Biochemist: A glutamate projects from a helix at this site, ringed by the side chains of a nanobody. It belongs to our target, a DUF2493 domain-containing protein from Xanthocytophaga.

The target sequence is: MRLAITGSRSIQECAELQEELERLPITEMIHGGAAGVDQLAAAWAISKGIKVTEIKPDYTTYGAGAPHIRNSEIVKQADKVLACWDGESKGTASTIKKAEANGKLLKVITYKPEKQIEQPPEQLELW

The starting nanobody is: QVQLQESGGGLVQPGGSLRLSCAASGTIYRLNAMGWYRQAPGKERELVASIILEILIIYAESVEGRFTISRDNVKNTLYLQMNSLKPEDTAMYYCRDSFYDSWGQGTQVTVSS

How do they meet?

Structural biologist: All the structures and binding effects here come from computer predictions, with nothing measured. Numbering runs sequentially along each chain, without an antibody scheme.

Your glutamate is target Glu100, which hydrogen-bonds with binder Ser50. Nearby, the binder's CDR2 loop lays Ile52, Leu53, Leu56 and Ile58 across that helix and a neighbouring strand. In CDR1, Asn32 hydrogen-bonds to the backbone of target Val108. In CDR3, Phe99 rests on target Lys107, and Asp101 forms a salt bridge with target Lys80.

Biochemist: What would you expect Arg96Trp + Ser98Trp in the nanobody to do to binding?

Structural biologist: Probably weaken it. In CDR3, Arg96 sits near the like charge of target Lys80, while Ser98 grazes target Glu100, Leu105 and Leu106. The variant has no reliable placement, so I can only suggest that two indole rings are too bulky here.

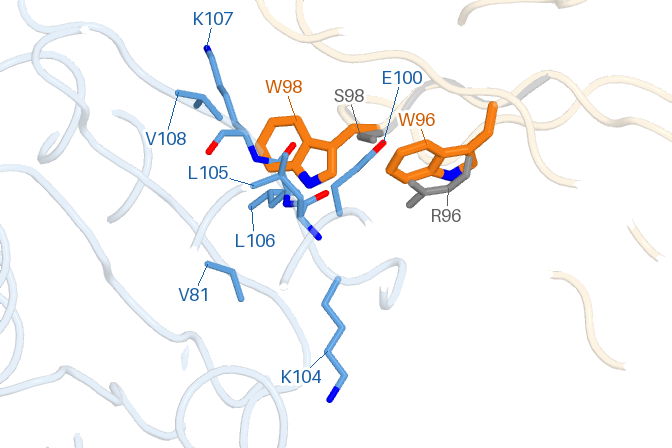
Arg96Trp + Ser98Trp is overlaid on the earlier pose, with old side chains gray, new ones orange, and target residues, including Glu100, Leu105 and Leu106, blue. Throughout, dashed lines are the polar contacts of just the one model drawn; the text follows the consensus of the predictions, so the two can differ.

Biochemist: Would Asn32Leu + Ile55Lys outcompete the starting design for the target?

Structural biologist: No, it is predicted to lose. Leucine's side chain cannot hydrogen-bond to the target's Val108 backbone, and lysine puts a charge where CDR2 brushes target Trp85. Either could hurt, and the new contacts are uncertain.

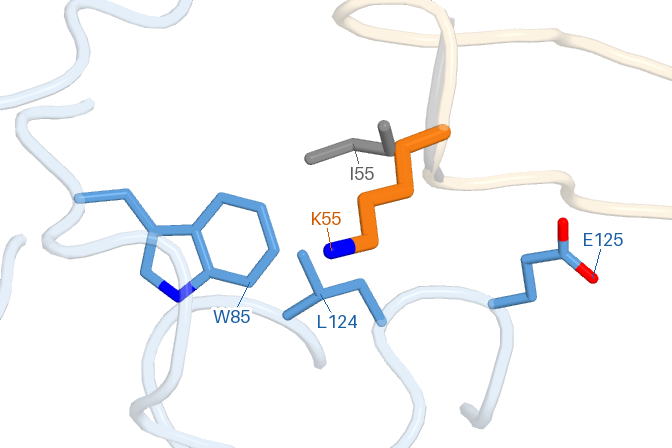
Ile55Lys is overlaid on the earlier pose beside target Trp85, Leu124 and Glu125.

Biochemist: How's binding affected by Asn32Tyr + Ile58Trp?

Structural biologist: Negatively, in the prediction. Large rings replace both the amide that bonds to target Val108 and the CDR2 isoleucine lying against target Lys97 and Glu100. Crowding is plausible, though no dependable pose shows it.

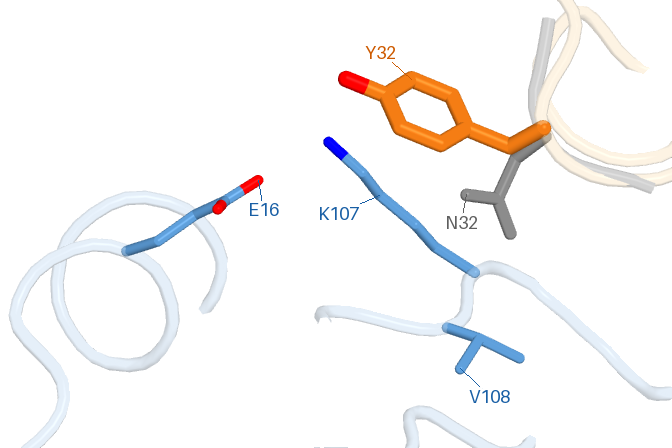
Asn32Tyr is overlaid on the earlier pose beside target Glu16, Lys107 and Val108.

Biochemist: Does Ala33Val + Ser98Asn make this a weaker binder?

Structural biologist: No, a far stronger one by prediction, and it becomes the running best. In CDR1, Ala33 hardly reaches the target, whereas valine sits against its Leu105 and Lys107. In CDR3, asparagine turns serine's glancing contact into hydrogen bonds with target Glu100 and the Leu105 backbone.

Binder Leu47, Ile52 and Leu53 each give up some packing. Slightly larger side chains at 33 and 98 seem to more than repay that by closing gaps, but I cannot divide the credit between them.

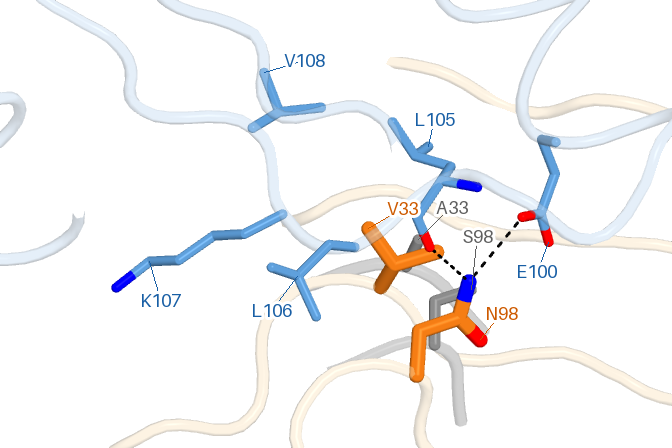
Ala33Val + Ser98Asn is shown with target Glu100, Leu105 and Lys107.

Biochemist: With those swaps carried forward, categorise Ile52Tyr: affinity-enhancing, reducing or neutral.

Structural biologist: Strongly affinity-reducing, as modelled. Ile52 in CDR2 nestles against target Leu105 and Val108. A long, flat ring with a polar tip may not fit that aliphatic patch, and the variant finds no convincing position.

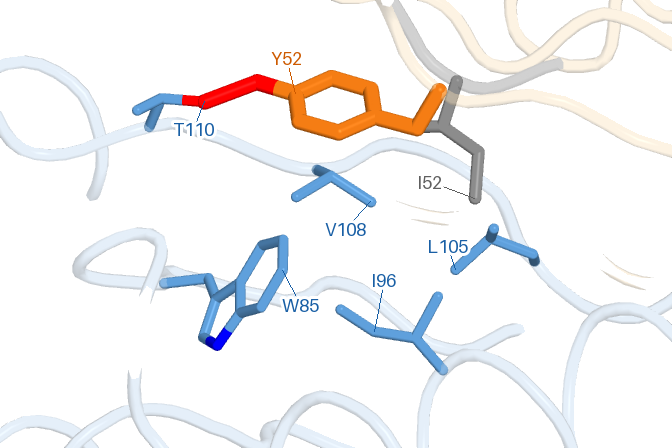
Ile52Tyr is shown with target Ile96, Leu105 and Val108.

Biochemist: What should Leu53Asp + Leu56Gly do to binding strength, if anything?

Structural biologist: I'd expect it to fall sharply. Binder Leu53 skims target Val108 and Thr110, and binder Leu56 covers target Ile96. The new arrangement is unresolved, but adding charge beside a nonpolar surface and deleting a packing side chain could both be costly.

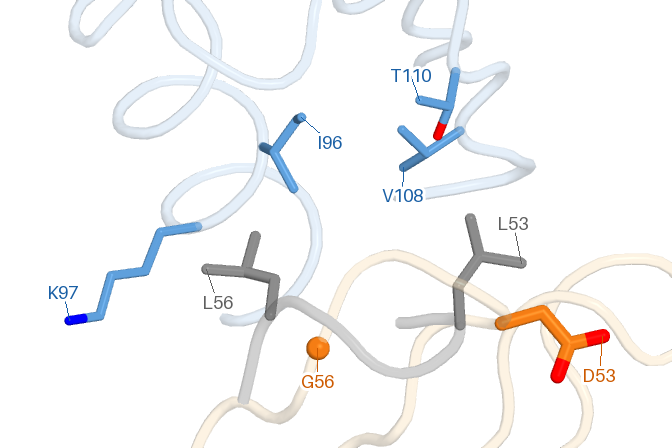
Leu53Asp + Leu56Gly is shown with target Ile96, Val108 and Thr110.

Biochemist: Would Leu53Ser + Asn98Arg outcompete the running best?

Structural biologist: No, it is predicted to lose heavily, with no clear docking. Arginine is probably too long to reproduce Asn98's bonds to target Glu100 and Leu105. Serine also removes nonpolar bulk from CDR2, so the blame may be shared.

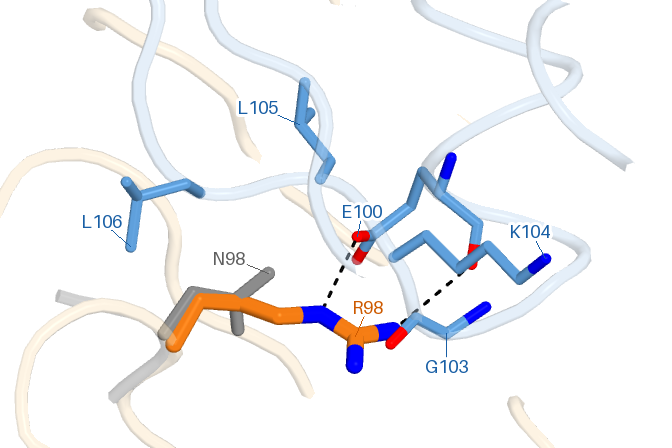
Asn98Arg is shown with target Glu100, Gly103 and Leu105.

Biochemist: How's binding affected by Asn32Met + Phe99Trp?

Structural biologist: Very negatively, as computed. Both original residues lean on target Lys107, and Asn32 also bonds to the target's Val108 backbone. Methionine lacks the amide and tryptophan needs more room, but without a trustworthy structure those remain guesses at the cause.

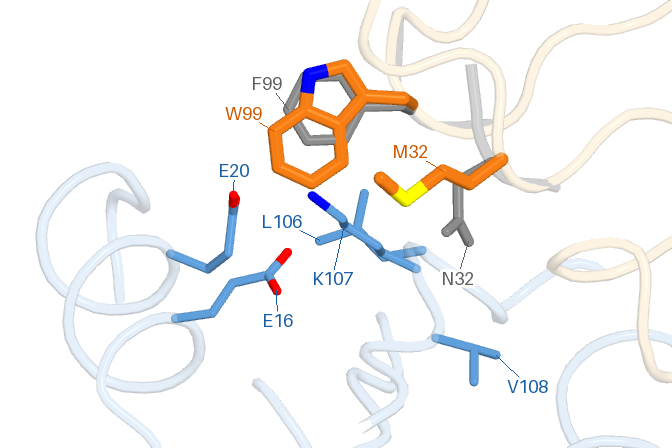
Asn32Met + Phe99Trp is overlaid on the earlier pose beside target Glu20, Lys107 and Val108.

Biochemist: Does Asn32Leu alone make it a weaker binder?

Structural biologist: Yes, much weaker in the prediction, and its placement is uncertain. Leucine is close to asparagine in size and shape, so this single swap suggests that the hydrogen bond to target Val108 matters. An exposed backbone group is costly to cover without offering it a polar partner.

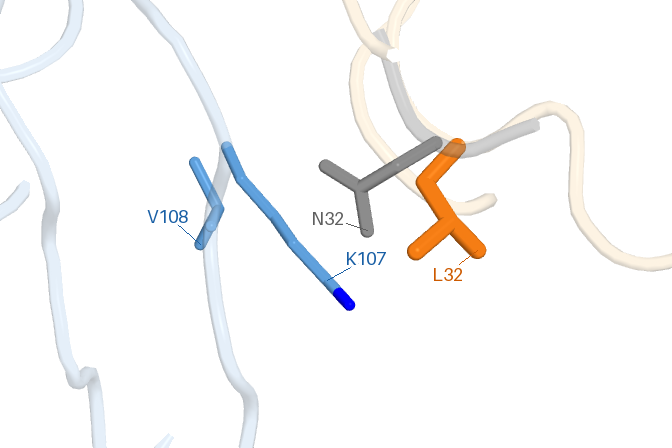
Asn32Leu is overlaid on the earlier pose beside target Lys107 and Val108.

Biochemist: How would you categorise Arg30Lys for affinity?

Structural biologist: About neutral, by prediction, so arginine stays. This CDR1 residue forms a salt bridge with target Glu20 but also approaches target Arg23. Lysine keeps no persistent contact, so perhaps losing an attraction and a repulsion evens out. Binder Leu56 also picks up packing against target Lys97.

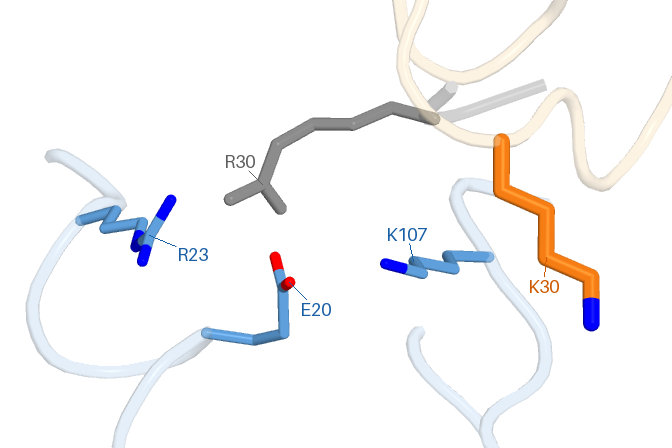
Arg30Lys is shown with target Glu20, Arg23 and Lys107.

Biochemist: What would you expect from Asn32Met + Val33Ser?

Structural biologist: Much weaker predicted binding. The amide that bonds to target Val108 goes, along with the valine methyl groups against target Leu105 and Lys107. No firm pose emerges, and I infer that CDR1 loses its hold on this stretch.

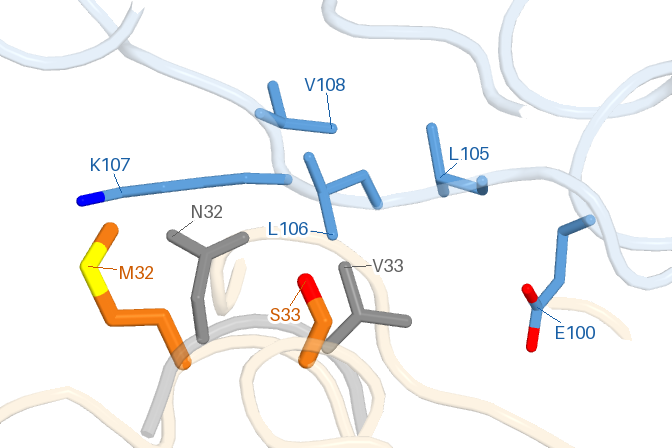
Asn32Met + Val33Ser is overlaid on the earlier pose beside target Leu105, Lys107 and Val108.

Biochemist: Would Leu53Ile + Arg96Ser outcompete the running best?

Structural biologist: Plausibly not; they are modelled as evenly matched, and neither swap is kept. Isoleucine settles against target Trp85 and Val108, its CDR2 neighbours gain packing on the helix, and serine removes the like charge near target Lys80. That all looks helpful, so the contacts don't explain the tie.

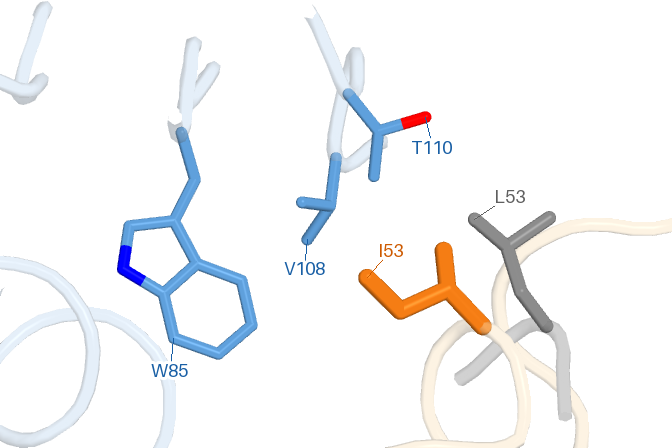
Leu53Ile is shown with target Trp85, Val108 and Thr110.

Biochemist: How's binding affected by Arg96Glu?

Structural biologist: Very negatively, according to the prediction. Reversing the charge might seem to invite a salt bridge with target Lys80, yet the variant cannot be placed with any assurance. The old contact offers no explanation.

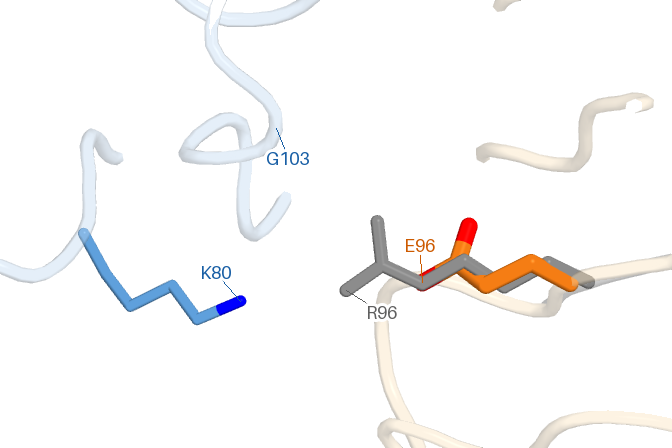
Arg96Glu is shown with target Lys80 and Gly103.

Biochemist: Does Ile52Asp + Ile55Gly weaken the binder?

Structural biologist: Yes, its computed binding is far weaker. In the running best, Ile52 meets target Leu105 and Val108, and Ile55 lies against target Trp85. Burying a carboxylate and stripping away a side chain probably spoil this hydrophobic face, though the resulting geometry is unclear.

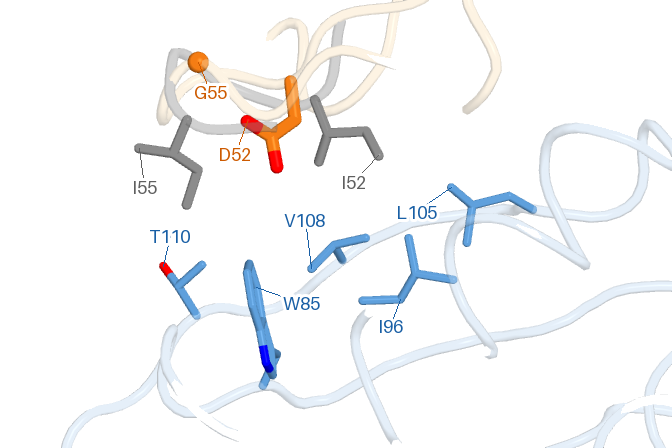
Ile52Asp + Ile55Gly is overlaid on the earlier pose beside target Trp85, Leu105 and Val108.

Biochemist: Categorise Asn98Tyr: affinity-enhancing, reducing or neutral.

Structural biologist: Predicted to be strongly reducing, with no settled pose. Asparagine's compact amide can both donate and accept hydrogen bonds, and it reaches target Glu100 and the Leu105 backbone together. Tyrosine's hydroxyl presumably lies too far out to substitute.

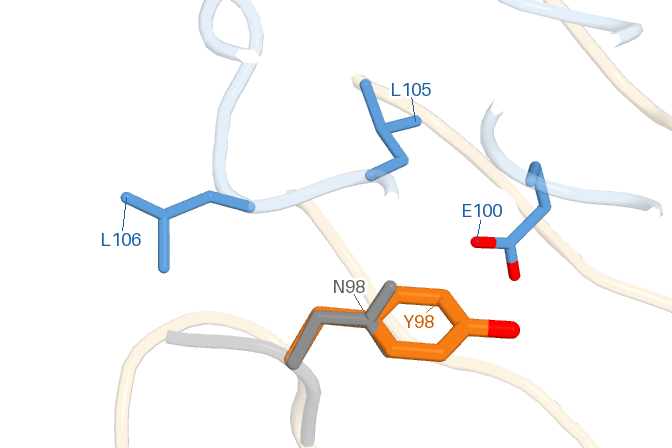
Asn98Tyr is overlaid on the earlier pose beside target Glu100, Leu105 and Leu106.

Biochemist: What would you expect Leu53Thr to do to binding?

Structural biologist: Strengthen it greatly, the prediction says, making this the running best. Leucine only skims target Val108 and Thr110, while threonine fits against target Trp85 and Val108. Binder Ile52 gains packing on target Ile96 and Glu100, and binder Leu56 on target Lys97, although framework Leu47 loses its contact with that glutamate.

A short, branched side chain may let CDR2 sit closer. Isoleucine makes similar contacts without a gain, albeit paired with Arg96Ser, so these contacts are only part of the explanation.

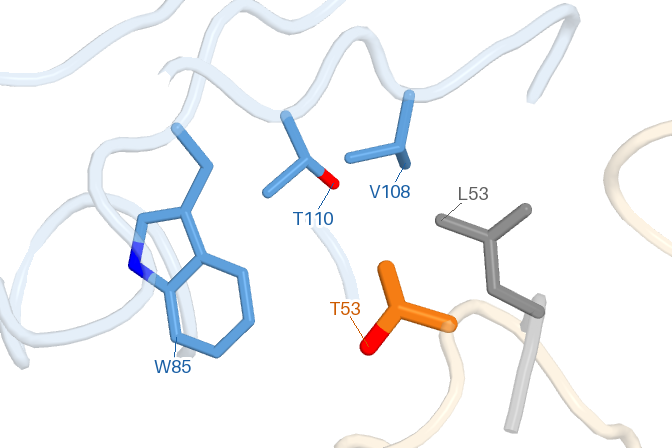
Leu53Thr is shown with target Trp85, Val108 and Thr110.

Biochemist: With Thr53 carried forward, would Ile55Val outcompete the running best?

Structural biologist: Plausibly not; the predictions are about level, so isoleucine stays. Valine keeps the contact with target Trp85 and loses the one with target Gly87, which suggests that the extra reach matters little.

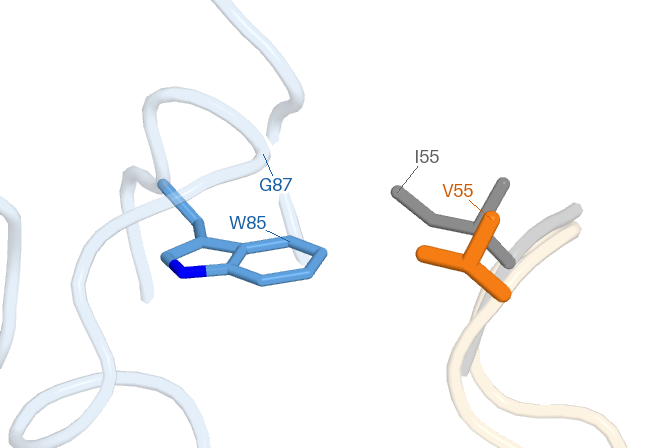
Ile55Val is shown with target Trp85 and Gly87.

Biochemist: How's binding affected by Arg96Leu + Phe99Leu?

Structural biologist: Very negatively, as modelled. Binder Phe99 spans target Leu106 and Lys107, but leucine there reaches only Leu106. Binder Leu96 sheds the like charge near target Lys80 and makes no lasting contact. Losing a ring against the lysine's hydrocarbon stem may be the cost, although position 96 could contribute too.

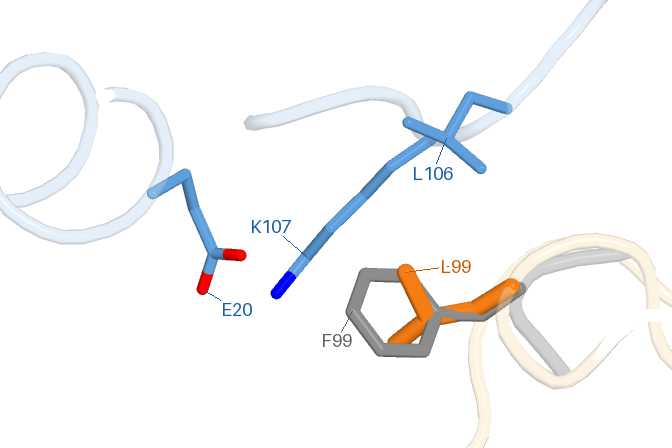
Phe99Leu is shown with target Glu20, Leu106 and Lys107.

Biochemist: Does Leu56Ile + Phe99Tyr make it a weaker binder?

Structural biologist: No, a stronger one by prediction, and both swaps are kept. Ile56 retains leucine's contacts with target Trp85, Ile96 and Lys97 and adds Ala93. Tyr99 preserves the ring against target Leu106 and Lys107, and now touches and hydrogen-bonds to target Glu20, a natural partner for a hydroxyl. Either swap, or both, could account for the gain.

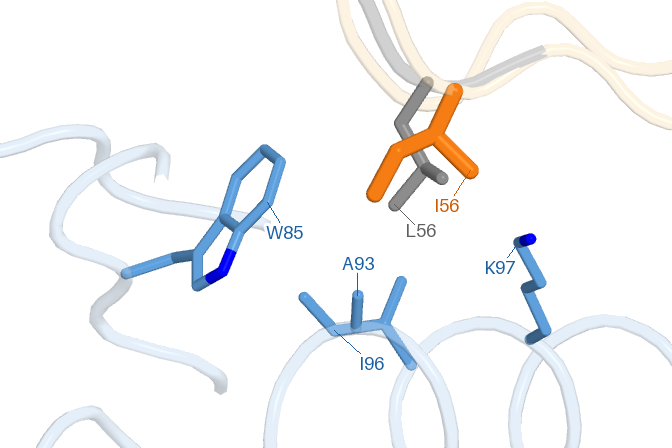
Leu56Ile is shown with target Trp85, Ala93, Ile96 and Lys97.

Biochemist: Which design comes out best overall?

Structural biologist: The one carrying Ala33Val + Leu53Thr + Leu56Ile + Ser98Asn + Phe99Tyr. It is predicted to bind far better than the start, with a confidently modelled interface.

Its sequence is: QVQLQESGGGLVQPGGSLRLSCAASGTIYRLNVMGWYRQAPGKERELVASIITEIIIIYAESVEGRFTISRDNVKNTLYLQMNSLKPEDTAMYYCRDNYYDSWGQGTQVTVSS

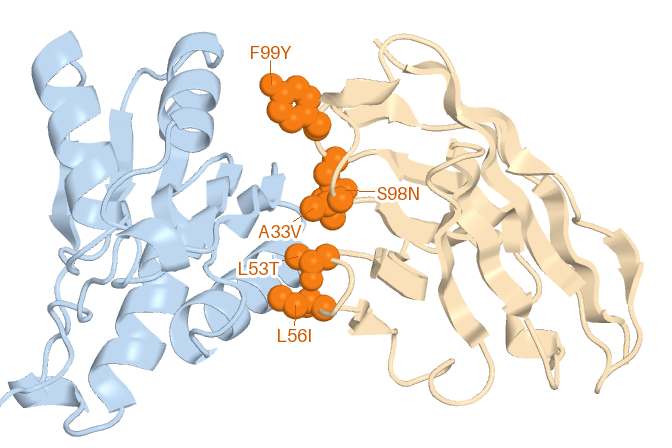
The whole final complex is shown with the target pale blue, the binder pale orange, and side chains that differ from the start as orange spheres.

Biochemist: So what does this target want from a binder?

Structural biologist: The predictions favor compact polar groups at the hydrogen-bonding positions. Binder Asn32 serves the target's Val108 backbone, binder Asn98 serves target Glu100 and the Leu105 backbone, and binder Ser50, which no variant tests, also bonds to that glutamate.

For the target's nonpolar patch of Trp85, Ile96, Leu105 and Val108, they favor modest, branched side chains: Val33, Ile52, Thr53, Ile56, and isoleucine or valine at 55. Among the gains, only Thr53 is isolated by a single swap. At binder position 99, they favor an aromatic ring across target Leu106 and Lys107, with tyrosine also reaching Glu20.

They argue against replacing the amide at 32 with a hydrophobic group, putting bulky residues at 52 or 98, and, from paired swaps only, bringing charge or glycine into CDR2's packing face. They also disfavor glutamate at binder position 96, however inviting the target's nearby lysine looks.